The surface this nanobody covers belongs to a thioredoxin domain-containing protein from Comamonadaceae. It consists mostly of loops, with a few helical residues, and combines a tryptophan next to a cysteine, several acidic side chains and some small hydrophobic ones.

The target sequence is: MANASAIEPTVRVVCLCASWCGVCRDFVSQYQETMRATPSVVFDWYDIEDDVERLGDVDVESFPCILIGVQGEPVFFGPITPNRGSLELLIQRAPNMTPLPQSQVDRDRLETILRIK

The starting nanobody is: QVQLQESGGGLVQAGDSLRLSCAASGRTSSIRAMGWFRQAPGKEREFVAASASNAYYADSVKGRFTISRNNAKNTVYLQMNSLKPEDTAVYYCVAKVSRKGFRLGRERGWDYWGQGTQVTVSS

The two are predicted to dock like this:
């Protein structure tokens, strides 16, 4: 009988937002609901102004901006529709997504963000 | 749809104070943040301060400049103390209405710019 201790893929979701953005403030509850509904996924929320020491020089085009990593590899980085359904669908797809290419602008920064403790 | 008008610039001596004002008009209910950039002769525009949910400052002005905002008047103020010749610049008021994700210190995230007001600090 096979040992059930095999490592499972770790999915990590990071939301990049700013408190000065109303869409971000409105999204907090949807994000929290998604987190409670998906306890196997690691969730983080960072403010691009207040968390600059942890994030470094990262720019996003629009809020809310989601970064998803699978076993530390970034598979998604970009804005989403700010509701639970959109986020859940993206999380469900993540294990089957191709990692972002090595030519991705700021890829090293995205990897660093996925490793923040 | 937002117009910004700066005032309060002038010629002062090192160590003096100045208070800049910027009044916003038009569709001011959509303003998410207001702030200040400056441009010294021969240099690129640089961030000075922004007022949003918090106040944010460039390192070169922390402790000397204070940004404040009167939302009822749609006006932002920059109190500039202990002025140095290096503070000589045209100061631009800026406003953000969009949800663009650029940090407040990046000029490309700001939607509206005033005409600028000259501040000259002589030694």
């Amino acid at each position: 009988m096979a040992n059930a201790s095999a490592i499972e893929p770790t999915v990590r979701v990071v939301c990049l937002c700013a408190s000065w953005c109303g869409v971000c403030r409105d999204f907090v509850s949807q994000y929290q609901e998604t987190m409670r509904a998906t306890p196997s996924v690691v969730f983080d929320w960072y403010d691009i102004e207040d968390d600059v020491e942890r994030l470094g020089d990262v720019d996003v085009e629009s809020f809310p901006c989601i970064l998803i990593g699978v076993q530390g590899e970034p598979v998604f980085f970009g804005p989403i529709t700010p509701n639970r359904g959109s986020l859940e669908l993206l999380i469900q797809r993540a294990p089957n997504m191709t990692p972002l290419p090595q030519s991705q602008v700021d890829r090293d920064r995205l990897e660093t963000i996925l490793r923040i403790k | 749809q937002v117009q910004l008008q700066e005032s309060g610039g002038g010629l002062v001596q090192a160590g003096d104070s100045l208070r800049l004002s910027c009044a916003a008009s038009g569709r001011t209910s959509s303003i998410r943040a207001m702030g200040w950039f400056r441009q010294a002769p021969g240099k690129e525009r640089e961030f000075v301060a922004a007022s949003a949910s918090n106040a944010y400052y460039a390192d070169s002005v922390k402790g000397r400049f204070t940004i404040s905002r009167n939302n009822a008047k749609n006006t932002v103020y920059l109190q500039m103390n202990s002025l140095k010749p290096e503070d000589t610049a045209v100061y631009y008021c800026v406003a953000k209405v969009s949800r663009k994700g650029f940090r407040l210190g990046r000029e490309r995230g700001w939607d509206y710019w005033g005409q600028g007001t000259q501040v000259t600090v002589s030694s």

Numbering runs sequentially along each chain and follows no antibody scheme. Every structure and outcome here is a computed prediction, and none has been confirmed by experiment. All mutations are in the binder, and each design is compared with the parent, the best design up to that point.

What happens when R106N places a short, neutral amide in CDR3? The design falls far behind in the prediction. The binder's R106 forms salt bridges with target D57 and D59, whereas the asparagine version has no reliable binding pose. Losing both charge and reach beside two carboxylates is a likely cause.

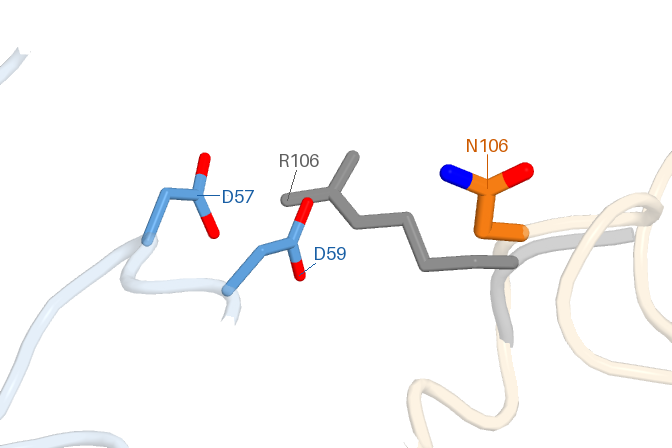
R106N is laid onto the parent's pose near target D57 and D59, with the old side chain gray, the new one orange and target residues blue. The close-ups each come from a single predicted structure, whose polar contacts are dashed; the text follows the consensus of the predictions, so the two can differ.

How does K100R, which exchanges one basic CDR3 residue for another, fare? It outperforms the parent in silico and is carried forward. Lysine only grazes target W20, E61 and F63, and arginine adds just a light touch on S62. The binder's F102 gains packing against target V60, so the benefit may be indirect.

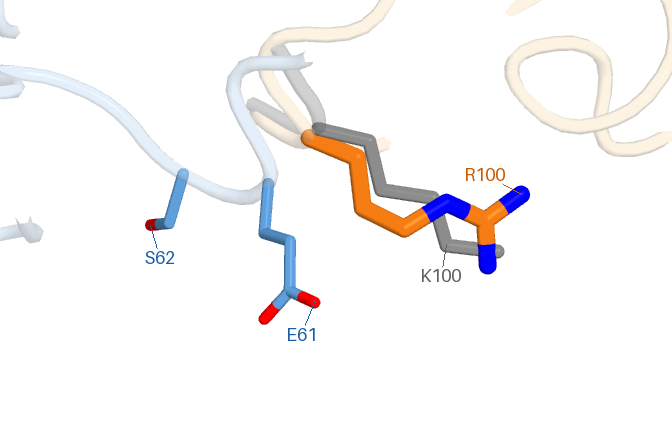
K100R is shown with target E61 and S62.

What about R32I, in CDR1? This design comes out ahead in the prediction and becomes the parent. Arginine merely brushes target W20 and G22, while isoleucine rests against W20, plausibly because a branched hydrocarbon suits the indole ring. The binder's R106 also gains packing on target D57, although G101 loses a backbone hydrogen bond to target E61 and F102 loses its contacts with V60.

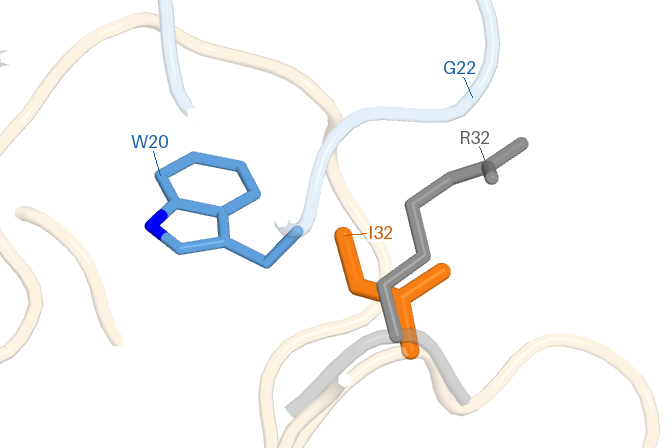
R32I appears beside target W20 and G22.

What does G101W do in the middle of CDR3? It is expected to reduce affinity sharply. The glycine makes a backbone-to-backbone hydrogen bond with target V60, and with tryptophan no dependable complex emerges. There may be no room for a side chain, or the loop may need a conformation that only glycine adopts easily.

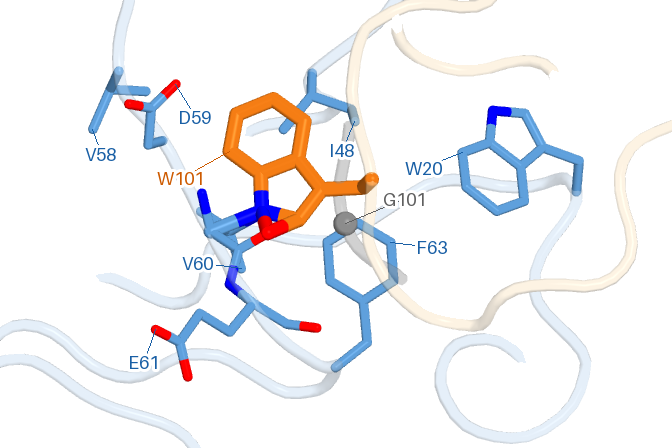
G101W is drawn among target W20, I48, V58, D59, V60, E61 and F63.

How do two CDR3 mutations, R103K/R106H, work together? The pair underperforms in silico. Lysine keeps the salt bridge to target D57 and the packing on I48, and adds a backbone hydrogen bond to D59, but gives up arginine's packing on E49 and V52. Histidine trades the salt bridges to D57 and D59 for hydrogen bonds, and the binder's R108 loses its own bridge to D59. Poorer packing and weaker charge pairing could both contribute, so neither mutation can be singled out.

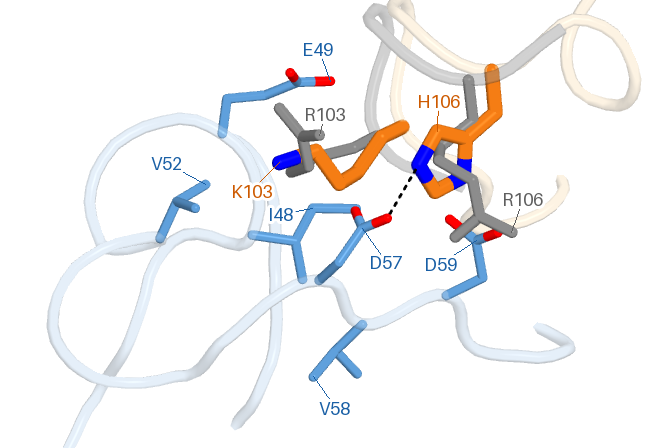
R103K/R106H is shown with target I48, E49, V52, D57, V58 and D59.

Where does G101F leave the design? It ends up far behind the parent in the prediction. In place of glycine's backbone bond to target V60, there is again no trustworthy pose. Phenylalanine is smaller than tryptophan but presumably meets the same limit on space or backbone shape.

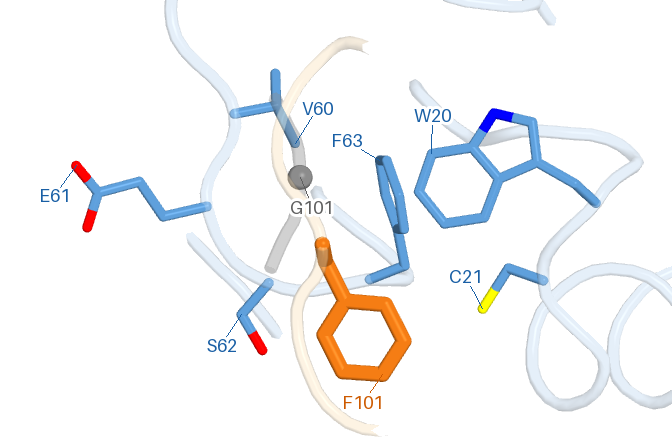
G101F sits among target W20, C21, V60, E61, S62 and F63.

What follows from Y56F/R103Q, spanning CDR2 and CDR3? The combination is expected to reduce affinity. Without the tyrosine hydroxyl, binder position 56 loses its hydrogen bond to target S19, and its packing on W20 goes too, leaving only E49. Glutamine bonds to the backbone of target I48, G56 and V58, but lacks the D57 salt bridge and the packing on E49 and V52. These losses apparently outweigh the gains, which include a bridge from the binder's R100 to target E61, though the two mutations cannot be separated.

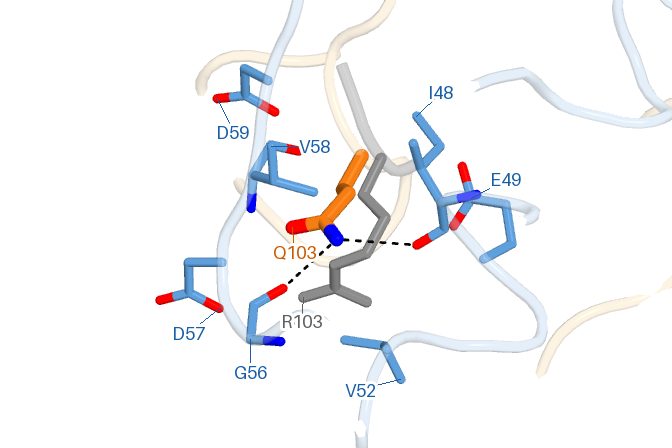
R103Q is pictured with target I48, E49, V52, G56, D57, V58 and D59.

How does the hydrophobic CDR3 mutation R100L compare? It underperforms badly in silico. The arginine only skims target W20, V60, E61 and F63, yet leucine leaves the binding pose uncertain. Such light contacts do not explain the drop. Since lysine and arginine both support a complex, positive charge near this acidic surface may matter.

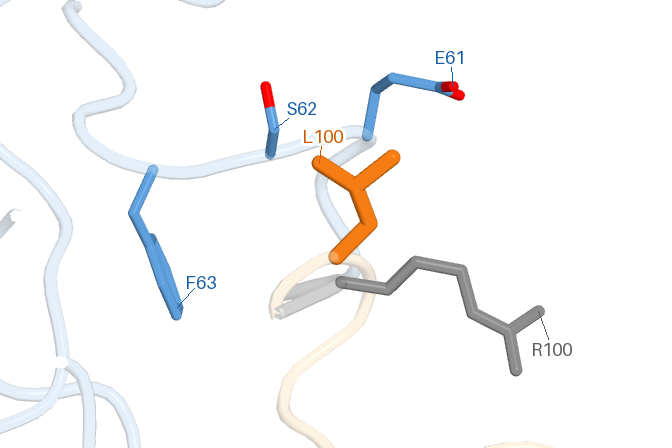
R100L is overlaid on the parent's pose beside target E61, S62 and F63.

What is the effect of L104F, also in CDR3? The design comes out far behind in the prediction. Like leucine, phenylalanine lies against target W20 and E49 and keeps a backbone hydrogen bond to E49, so its own contacts do not account for this. Elsewhere, the binder's Y56 loses packing on target W20 and R106 loses packing on D57, suggesting that a ring here disturbs the surrounding fit.

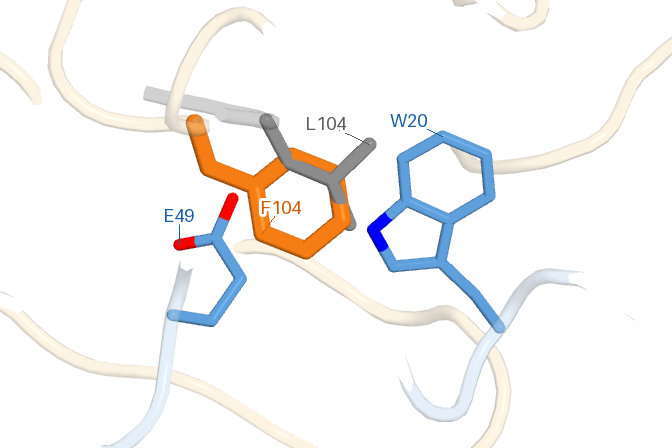
L104F is shown against target W20 and E49.

What does Y56H bring to CDR2? It underperforms the parent in silico. Tyrosine hydrogen-bonds to target S19 and packs against W20 and E49, whereas histidine hardly reaches the latter two. The binder's I32 also loses its packing on W20. The cost may reflect this wider loosening around the tryptophan and need not mean that tyrosine itself is essential.

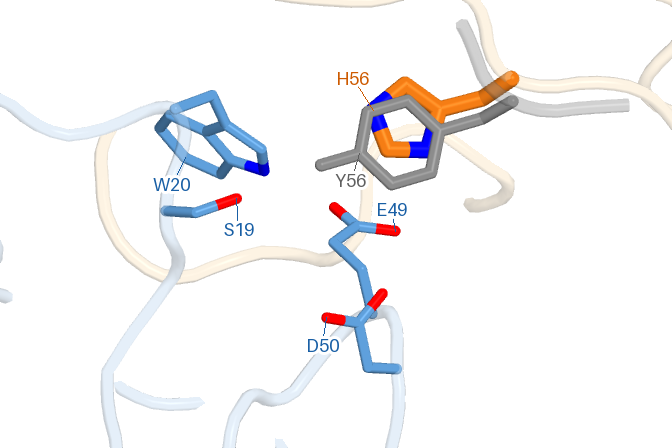
L104's CDR2 counterpart is not drawn in this view of Y56H with target S19, W20, E49 and D50.

How does the interface respond to L104H? A large reduction in affinity is expected. Leucine's contacts with target W20 and E49 give way to a complex that cannot be placed with any certainty. Together with the phenylalanine result, this suggests that the site prefers leucine's aliphatic shape to a flat ring, polar or not.

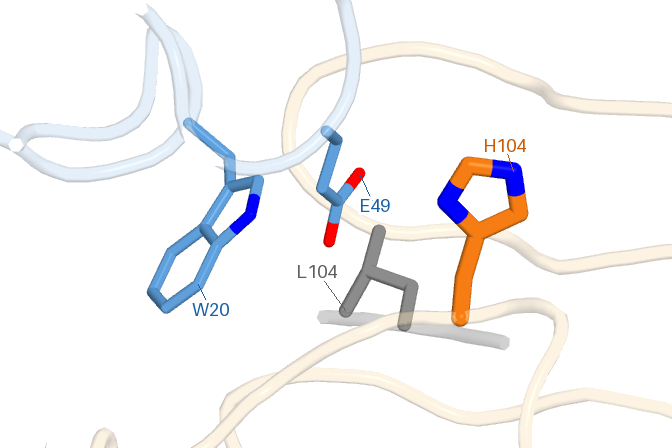
L104H appears with target W20 and E49.

What comes of R103Y? This design trails far behind in the prediction, with no convincing pose. Arginine does two jobs here, lying along target I48, E49 and V52 while pairing its charged tip with D57. A rigid, neutral ring probably cannot do both.

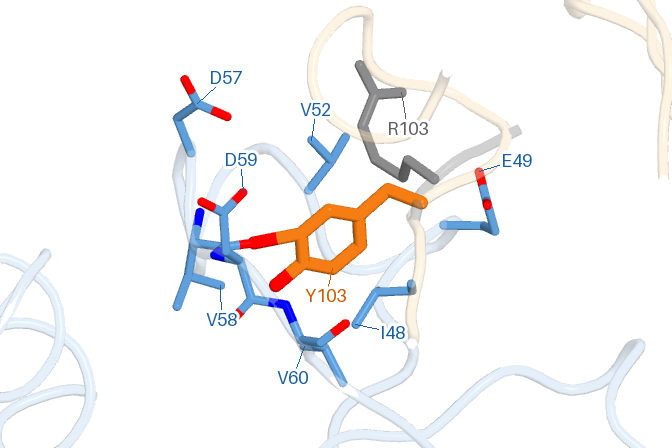
R103Y is drawn with target I48, E49, V52, D57, V58, D59 and V60.

How does S53N, a polar-for-polar exchange in CDR2, turn out? It is expected to enhance affinity and becomes the parent. Serine hydrogen-bonds to the backbone of target S19, while asparagine bonds to the backbone of both S19 and W20 and nestles against them. The slightly longer amide appears to reach more of this loop.

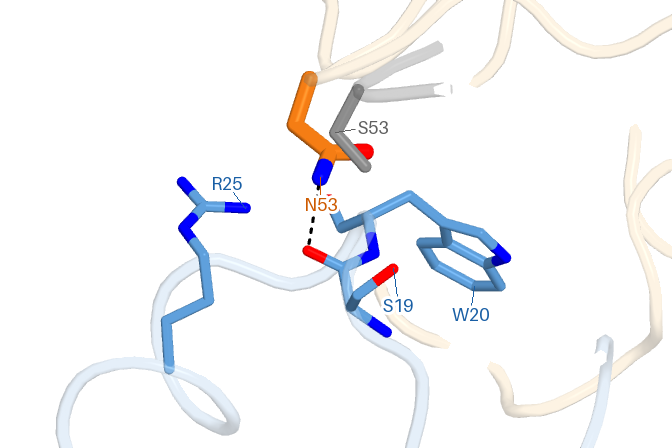
S53N is shown near target S19, W20 and R25.

What happens when Y56Q/F102V replaces an aromatic residue in each of CDR2 and CDR3? The pair outperforms the parent in silico and is kept. Glutamine drops tyrosine's hydrogen bond to target S19 and only grazes W20 and E49, while valine packs on target D59 as phenylalanine does. The binder's R99 gains a backbone-to-backbone bond with target F63, but N53 loses its bond to W20 and L104 its packing on E49. The contacts offer no clear explanation, and neither mutation can take the credit alone.

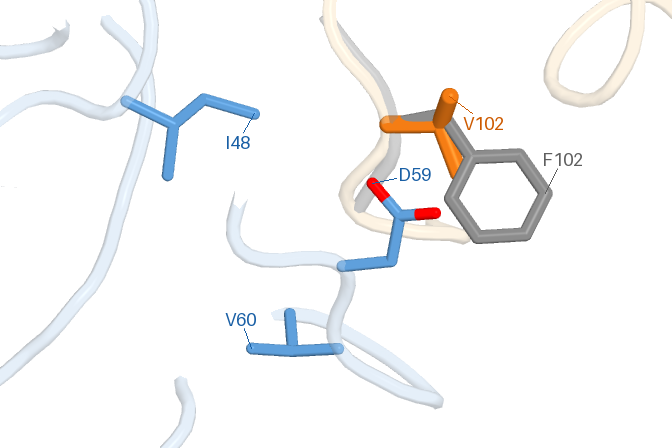
F102V is pictured with target I48, D59 and V60.

What does the charge reversal R103D do? It underperforms by a wide margin in silico and yields no credible pose. Aspartate is too short to copy arginine's packing along target I48, E49 and V52, and it would probably repel D57, the former salt-bridge partner.

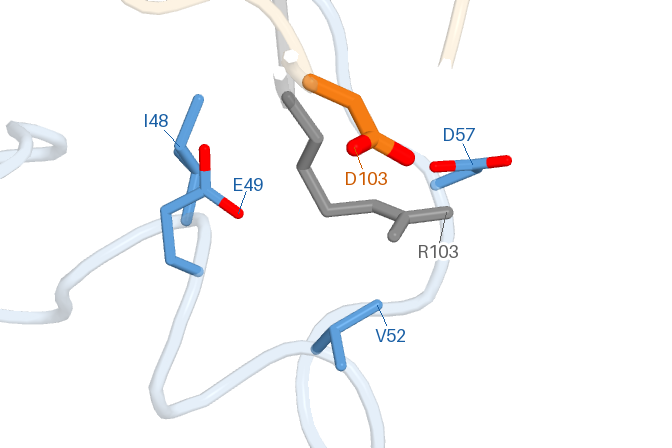
R103D is superimposed on the parent's pose with target I48, E49, V52 and D57.

And how does G101E fare? It is expected to reduce affinity greatly. Glycine's backbone bond to target V60 again gives way to an unresolved complex. Nearby acids may repel glutamate, but since two uncharged residues also fare badly here, the simpler inference is that this position needs glycine's smallness or flexibility.

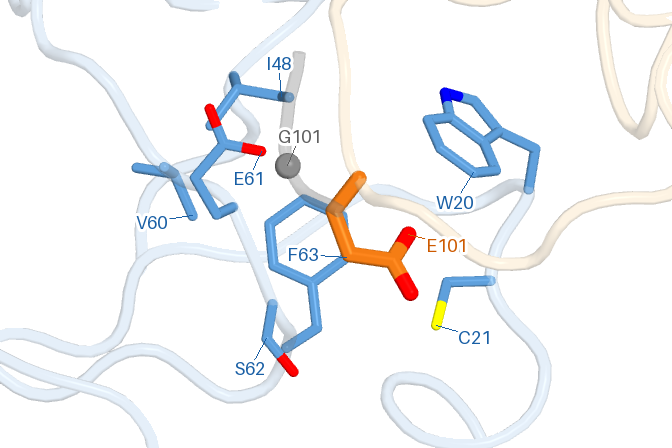
G101E lies among target W20, C21, I48, V60, E61, S62 and F63.

What results from A52W in CDR2? The design comes out far behind in the prediction. The binder's alanine sits against target W20, and with tryptophan in its place no well-defined pose is found. A space that suits a methyl group probably cannot hold an indole.

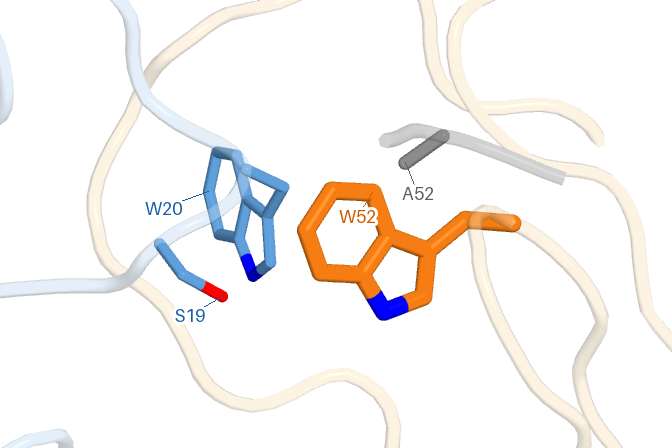
A52W is shown next to target S19 and W20.

The best design overall carries R32I/S53N/Y56Q/K100R/F102V. It comes out far ahead of the starting nanobody in the prediction, and its interface is modelled with confidence.

Its sequence is: QVQLQESGGGLVQAGDSLRLSCAASGRTSSIIAMGWFRQAPGKEREFVAASANNAQYADSVKGRFTISRNNAKNTVYLQMNSLKPEDTAVYYCVAKVSRRGVRLGRERGWDYWGQGTQVTVSS

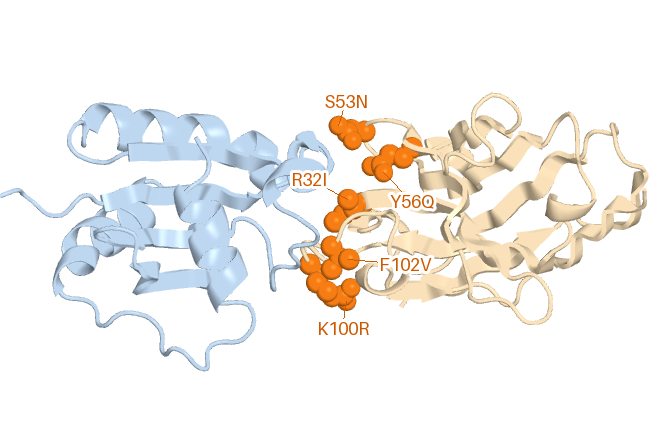
The whole final complex shows the target in pale blue and the binder in pale orange, with side chains that differ from the start as orange spheres.

The predictions favor a binder that surrounds target W20 with closely fitting side chains: isoleucine at binder position 32, alanine at 52, asparagine at 53 and leucine at 104, joined by K96. They also favor a CDR3 that pairs with the target's backbone, G101 with V60 and R99 with F63. The target's acidic patch is best met by arginines, with binder R103 lying across I48, E49 and V52 to reach D57, and R106 and R108 pairing with D59. Arginine is also preferred at binder position 100, despite its light contacts, while Q56 and V102 are supported only as a pair. The changes to avoid, by these predictions, are replacing G101, adding bulk at 52, putting a ring at 104, and removing the positive charge at 100, 103 or 106.